# Shaping a minibinder against a bacterial nucleotide pyrophosphohydrolase

The target is a bacterial nucleotide pyrophosphohydrolase: MPSANNQKELTRLLDTVARLRGDDGCPWDRRQTPASIKKYLLEETRELAEAIDSSAPEHIREEIGDLFFILTMLTTMYEEQGHFGIDEALAGITEKMVRRHPHVFAGTKTGTDQELRRQWEKIKAGEKANQTSTRTTSSQP

The starting minibinder is: DPTLRFYEELFERTFADADRLIDEAMALKRAVHRGGGGDPALVAAYRAVSDRFYRTPGDLWTLDQIIKALRRALAQ

This is the structural model for those sequences.
């Protein structure tokens, strides 16, 4: 139930931003670039952090929405230039996190912390084999 | 063409005003939140500047339509 409603509202946001930047859109939104909206990204991130510190759910909801709008603007700009779309950004992070958490997604069971570490090291070694280099330390995203 | 140049210059001034207004609105938003949302004078100032900013998209759209029509007429 929540996921169907989420997909609907995300699609509406994407369509809204595409309309704002399209041929009949708003000249102000059409002129924005990644460079020109960077300061708004930083400010809305700060506002969300402050809202979290104050435990203000209505304020938090507002700032989350503002960040989604800015990220959608950025994704739309890079899509216009032929670089990538939001589907590629979302698929990339999802695939990375699933790959990095086999305990959760592959159903792997271990009896010790040493075994979990050993499995983690095997995953990192497999990633390194495509690069012909020594082990590469991978951090969270 | 002097008429086209007038509207192009008016567009650029209106765009610059929009940029100033959004910057001012964001600064006022910070001040409102730092005060816990309880200062009515700060809330009113924020709303006034925000309302002025949100009138500029319509103004810019109108000026853009005028500029496009003039360019089309001059291109004949």
């Amino acid at each position: 139930m929540p996921s169907a409603n989420n997909q609907k509202e995300l699609t509406r946001l994407l369509d809204t931003v595409a309309r704002l930047r399209g041929d009949d859109g708003c000249p102000w939104d059409r002129r924005q670039t990644p460079a020109s909206i960077k300061k708004y990204l930083l400010e809305e991130t700060r506002e969300l952090a402050e809202a979290i510190d104050s435990s203000a759910p209505e304020h938090i909801r507002e700032e989350i929405g503002d960040l989604f709008f800015i990220l959608t603007m950025l994704t739309t700009m890079y899509e216009e230039q032929g670089h990538f779309g939001i589907d590629e950004a979302l698929a990339g992070i999802t695939e990375k996190m699933v790959r990095r958490h086999p305990h959760v997604f592959a159903g792997t069971k271990t009896g010790t912390d040493q075994e979990l570490r050993r499995q983690w090291e095997k995953i990192k070694a497999g990633e390194k084999a495509n690069q012909t280099s020594t082990r590469t330390t991978s951090s969270q995203p | 063409d002097p008429t086209l140049r007038f509207y192009e210059e008016l567009f650029e001034r209106t765009f610059a005003d929009a940029d100033r207004l959004i910057d001012e609105a964001m600064a006022l938003k910070r001040a409102v939140h730092r005060g816990g949302g309880g200062d009515p004078a700060l809330v009113a100032a924020y709303r006034a500047v925000s309302d002025r900013f949100y009138r500029t998209p319509g103004d810019l759209w109108t000026l853009d339509q005028i500029i496009k029509a003039l360019r089309r007429a001059l291109a004949q």

All structures and outcomes here are computed, not measured, with each effect judged by comparing predicted interfaces.

## The target's acidic helices and the surface around its P27 and W28

Round 1 makes the replacements K29R/L60P in the binder, and the result is a large predicted loss. Originally, K29 forms salt bridges with target E44, E63 and D66, while L60 rests against target P27 and W28. The variant cannot be placed reliably on the target. Proline may disrupt the binder's second helix, though this pair alone cannot assign blame. The starting sequence remains the working design.

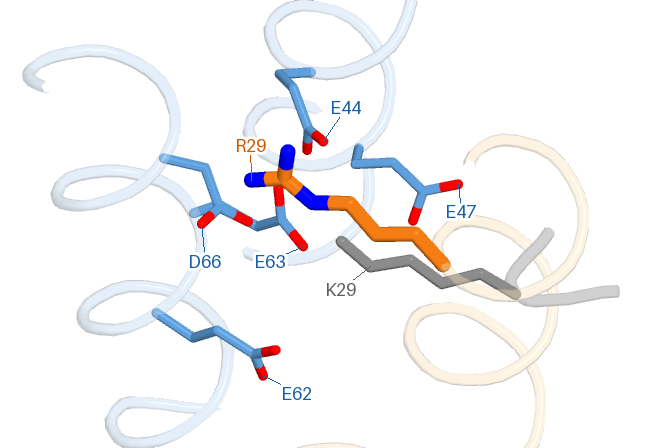
K29R, overlaid on the earlier pose, with the old side chain gray, the new one orange and target residues including E44, E63 and D66 blue. The close-ups each come from a single predicted structure, whose polar contacts are dashed; the text counts only contacts that most of the models share.

In round 2, H33R/D64E is predicted to strengthen binding. On the first helix, H33 hydrogen bonds to target E47 and H59; arginine keeps the H59 contact and forms salt bridges with target E47, E62 and E63. On the second, the longer E64 still touches target P27 and now reaches target R30. Both replacements complement nearby charges, so either could contribute. Both enter the working design.

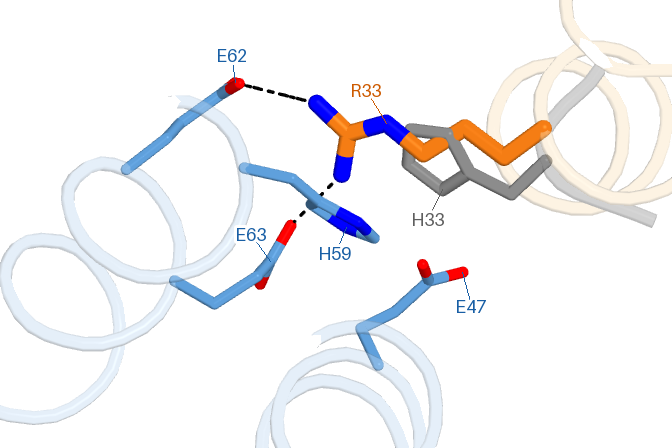
H33R beside target E47, H59, E62 and E63.

Round 3, D23E/K29R, leaves predicted binding about the same and is not adopted. Binder E23 preserves the salt bridge to target K39. R29 pairs with target E44 and E63 but lacks the lysine's links to E62 and D66. Since arginine is tolerated here, L60P becomes the likelier cause of the loss in round 1.

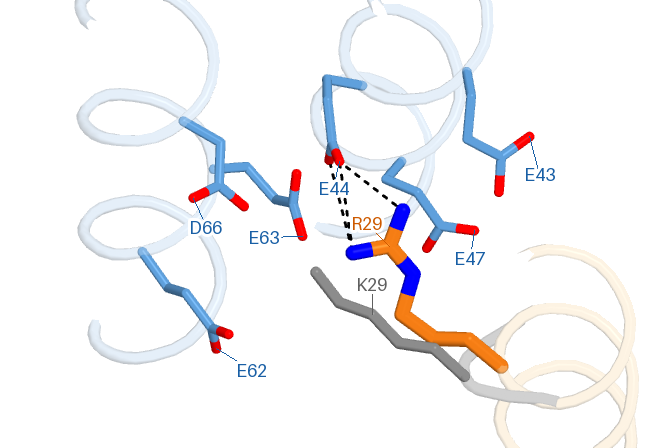
K29R among target E44, E62, E63 and D66.

With F15D/E64L, round 4 underperforms in silico. F15 lies against target W28 and R31, whereas aspartate leaves W28 and forms a salt bridge with R31, which loses its link to binder E12. L64 retains contact with target P27 but cannot pair with target R30. The new polar contacts apparently do not repay what is given up.

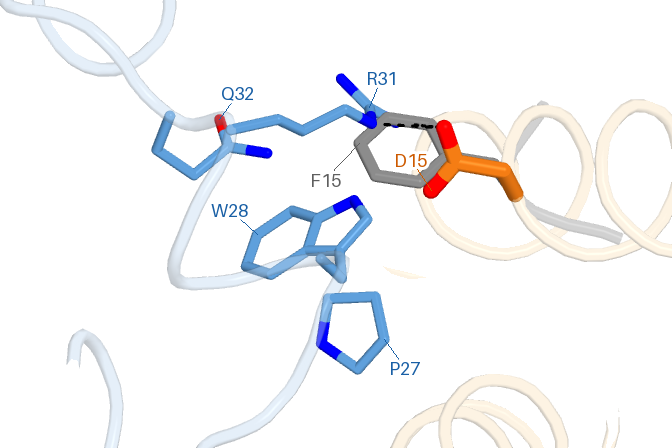
F15D near target W28 and R31.

Round 5 tries F15E/E64W, which is predicted to destabilize the complex severely. No dependable pose emerges, so the new contacts are unknown. The pair removes both the ring that covers target W28 and the charge that meets target R30, and either change could matter.

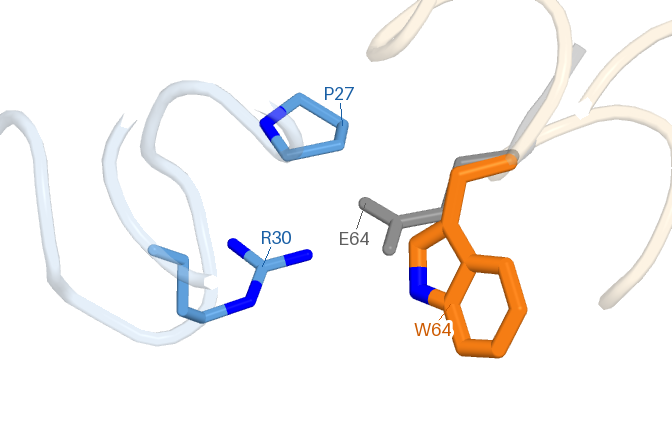
E64W, superimposed on the earlier pose, with target P27 and R30.

In round 6, R30H/P57W performs about as well in silico as the working design, which stays unchanged. Binder position 30 trades a salt bridge with target E43 for hydrogen bonds to target R46 and E47. Where P57 touches only target C26, tryptophan also reaches L20, W28 and D29. A broader footprint does not guarantee a predicted gain.

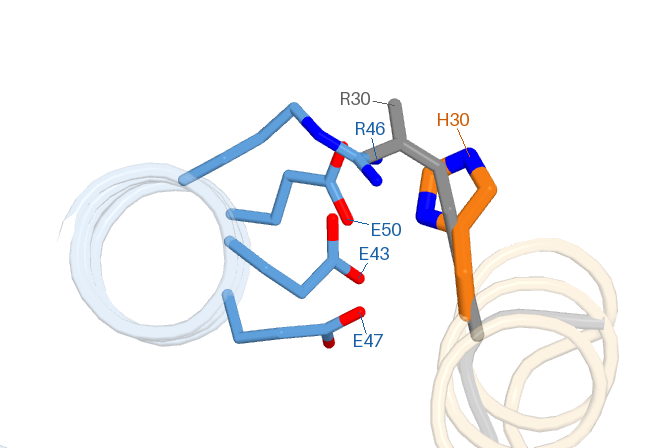
R30H facing target E43, R46 and E47.

L60G/K68Q, in round 7, brings a steep predicted loss. Beforehand, L60 covers target P27 and W28, and K68 only grazes target D23; afterward, the binder's placement is uncertain. Glycine, like proline, removes the leucine side chain and favors helices poorly. This suggests that L60 matters, although neither round changes it alone.

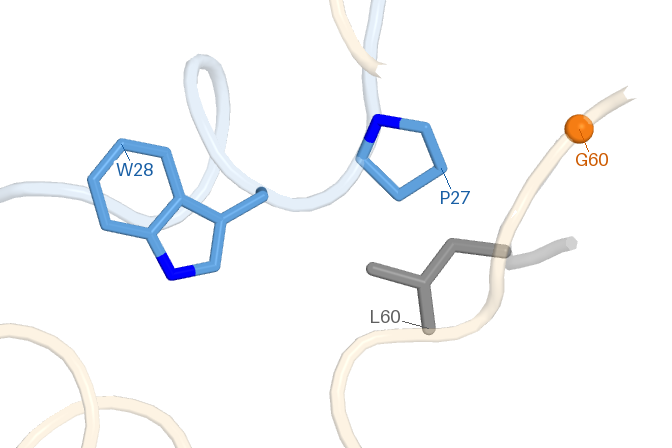
L60G, laid over the earlier pose, beside target P27 and W28.

## Around target Y40, R31 and the D23–C26 loop

Round 8 introduces M26I/K68R and outperforms the working design in silico. M26 contacts target Y40 and E43, while isoleucine here touches only E43. R68 turns a glancing contact into a hydrogen bond with the backbone of target D23 and a salt bridge with target D24, despite lying near the positive target R30. This grip on the loop may help, but contacts also shift at binder D19, K29 and R33. Both replacements are carried forward.

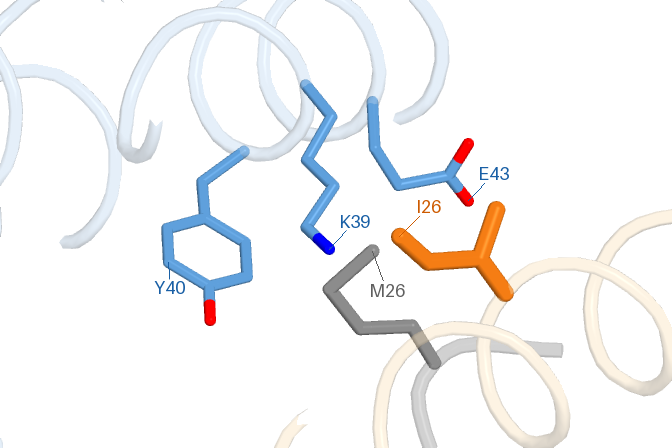
M26I alongside target K39, Y40 and E43.

Round 9, I22Q/I26W, yields no clear predicted change and is set aside. Glutamine leans on target Y40 as I22 does, and W26 spreads across target K39, Y40 and E43. Meanwhile binder R33 loses contact with target E43 and R46, which may offset the added packing.

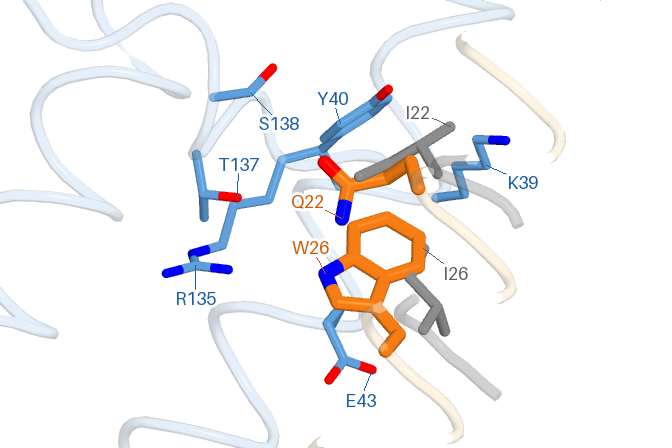
I22Q/I26W with target residues including K39, Y40 and E43.

In round 10, E12I/F15Y is predicted to weaken binding greatly. Isoleucine gives up the salt bridge from E12 to target R31 and finds no lasting partner. Y15 keeps the phenylalanine's contacts with target W28 and R31 and adds a hydrogen bond to target Q32. The lost charge pair or the cost of accommodating a hydroxyl may contribute, but the contacts do not explain so large a drop.

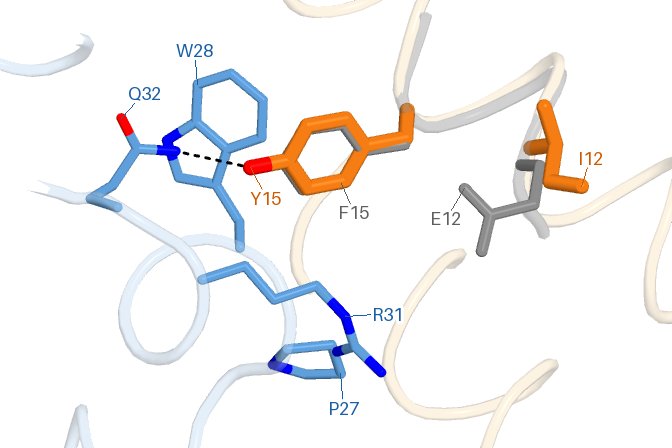
E12I/F15Y next to target W28, R31 and Q32.

Round 11 tests F11Y/E64N, with a large predicted loss. In the working design, F11 sits against target P27 and R31, and E64 touches target P27 while pairing with target R30. The variant has no trustworthy pose. Asparagine cannot form that salt bridge and tyrosine adds polarity to a packing position, but their effects cannot be separated.

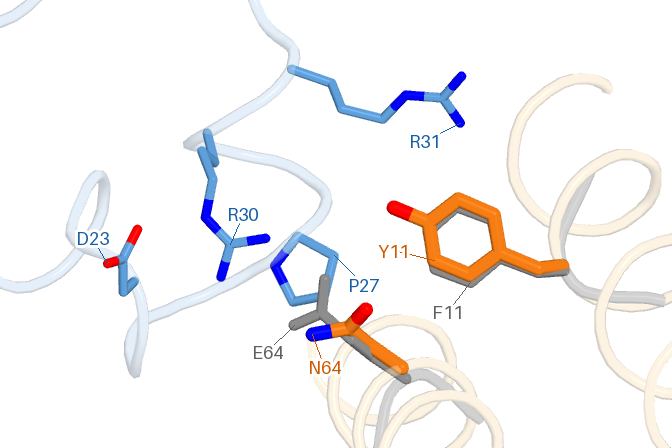
F11Y/E64N, mapped onto the earlier pose, near target P27, R30 and R31.

P57L/W61Y, in round 12, is predicted to stabilize the complex. P57 hardly reaches target C26, whereas leucine settles against both C26 and W28. Y61 keeps the tryptophan's contact with target P27 and extends to target G25. Together they plausibly fit the loop and its adjoining nonpolar surface more closely, and both join the working design.

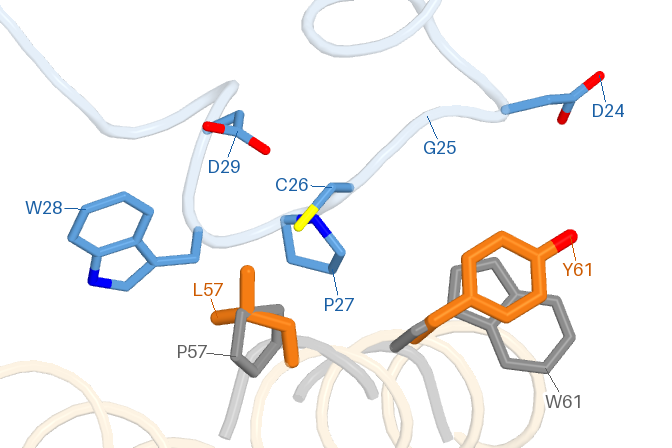
P57L/W61Y along target G25, C26, P27 and W28.

## The first helix's charged face and the rim around target W28

Round 13, E12S/R30A, underperforms in silico. Binder E12 pairs with target R31, and binder R30 with target E43. Serine makes no persistent contact, and alanine merely brushes target E47. Binder E64 picks up target R31, and a like-charge approach to target R46 disappears, but these changes seem insufficient to cover the lost salt bridges.

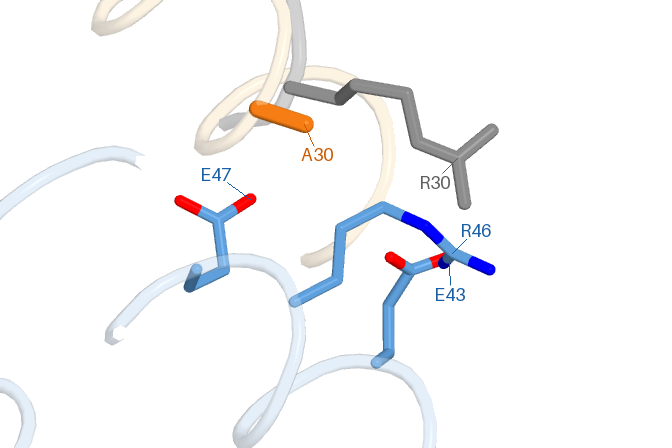
Binder R30A opposite target E43, R46 and E47.

For round 14, F11I/K29A gives a predicted loss. F11 rests on target P27, and K29 sits among target E44, E63 and D66. Neither smaller side chain stays in touch with the target. The cost could come from lost packing, lost charge pairing or both.

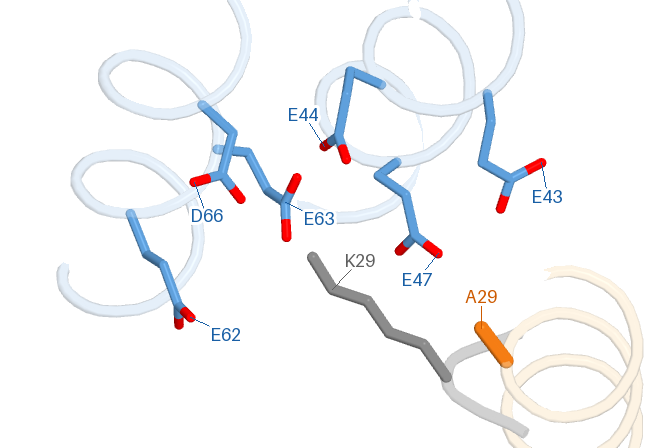
K29A by target E44, E63 and D66.

In round 15, A18F/D23Y falls far below the working design in silico. F18 presses on target W28, which alanine scarcely meets, while binder F53 loses its own W28 contact. Y23 lies against target K39 without the aspartate's salt bridge, and binder K29 lets go of target E63 and D66. The added bulk may be nudging the binder out of position.

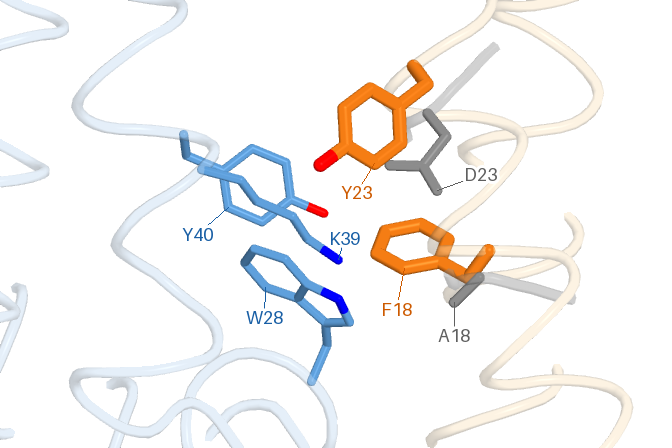
A18F/D23Y with target W28, K39 and Y40.

Round 16 makes R30Q/R33D, which is roughly neutral in silico and is not kept. Q30 replaces the salt bridge to target E43 with a hydrogen bond. D33 abandons target E47, H59 and E63 and pairs with target R46, although it lies near the negative target E50. This edge of the target offers both charges, which may explain why a reversal is tolerated.

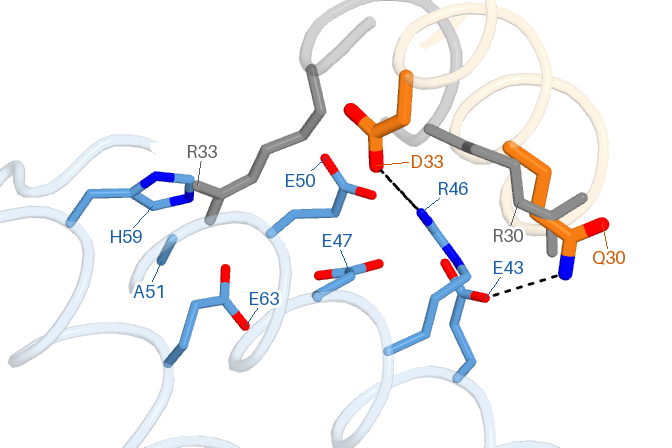
R30Q/R33D among target E43, R46, E47 and E50.

I26Y/L57Y, in round 17, is predicted to weaken binding. Y26 retains the isoleucine's current contacts with target Y40 and E43 and hydrogen bonds to target E44. Y57 retains target C26 and W28 and hydrogen bonds to target D29. Binder L60 slips off target P27, a possible cost of crowding, but the contacts otherwise offer little explanation.

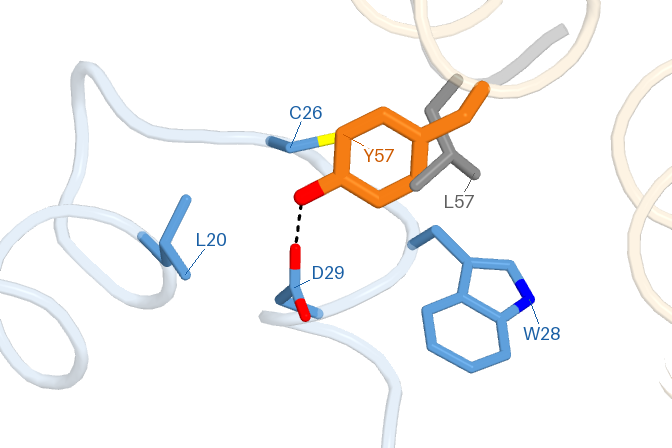
L57Y near target C26, W28 and D29.

Round 18 brings D19Y/E64Y and a large predicted loss. D19 hydrogen bonds to target W28; tyrosine instead lies against it and bonds to target Q32. Y64 still touches target P27 but forfeits the salt bridge to target R30. Binder L60 also leaves target W28, and R68 loses its backbone bond to target D23, suggesting that the rings disturb their neighbors.

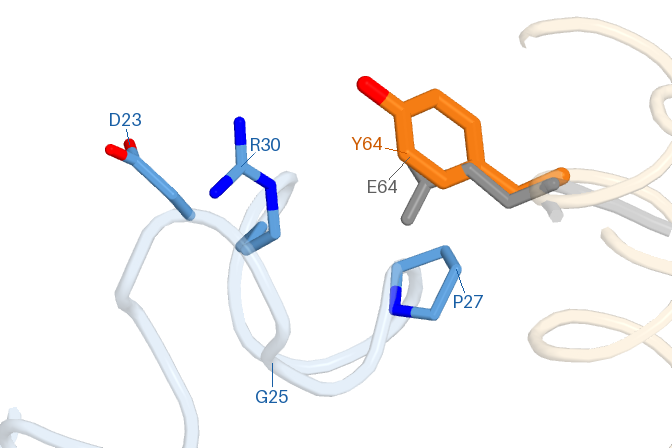
E64Y beside target P27 and R30.

In round 19, E12Y/F15I is predicted to destabilize the complex. Y12 lies against target R31 in place of the glutamate's salt bridge. I15 reaches target W28 and R31, as F15 does, but a branched aliphatic group may fit these flat side chains less well than a ring. Either replacement could be responsible.

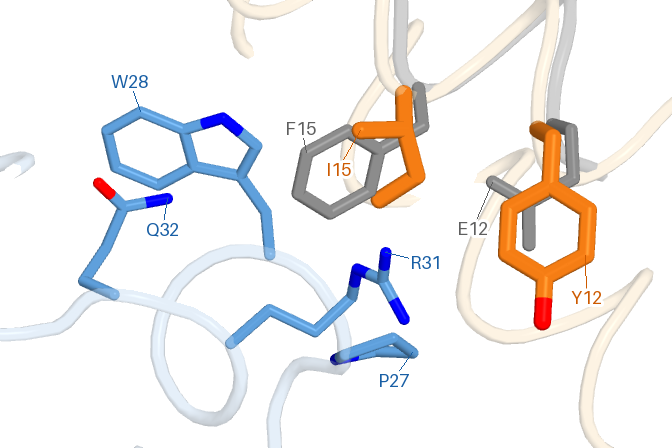
E12Y/F15I facing target W28 and R31.

## The whole interface

The best design is the one from round 12. It carries M26I/H33R/P57L/W61Y/D64E/K68R and far outperforms the start in silico, with a confidently predicted interface.

Its sequence is: DPTLRFYEELFERTFADADRLIDEAIALKRAVRRGGGGDPALVAAYRAVSDRFYRTLGDLYTLEQIIRALRRALAQ

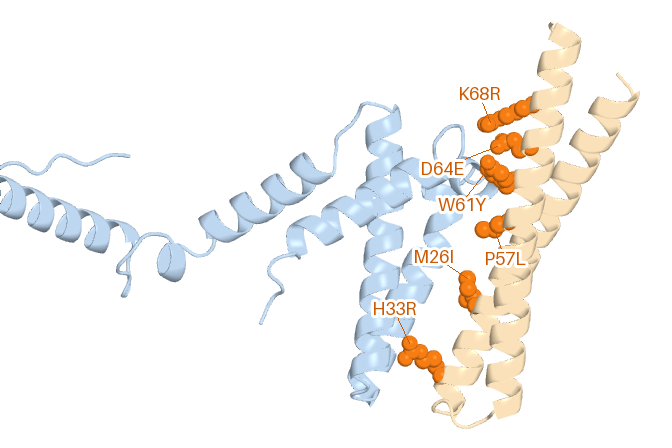
The final complex, with the target pale blue, the binder pale orange and the side chains that differ from the start as orange spheres.

The predictions favor a close nonpolar fit around target C26, P27 and W28, supplied by binder F11, F15, F53, L57, L60 and Y61. Polar partners surround this patch: binder E12 meets target R31, binder D19 bonds to target W28, binder E64 meets target R30, and binder R68 holds the target loop at D23 and D24.

Along the first helix, they favor packing against target Y40, here by I22 and I26, an acid at binder position 23 for target K39, and a positive side chain at position 29 for the acidic cluster around target E44 and E63. Binder positions 30 and 33 carry arginines but accept other polar side chains that find partners.

Because the replacements come in pairs, the cautions are inferences. The predictions disfavor proline or glycine at binder position 60, loss of the acids at 12 and 64, and replacement of F15, even by tyrosine. They also give no reason to add bulky rings just to gain contacts, especially where a ring displaces a salt bridge.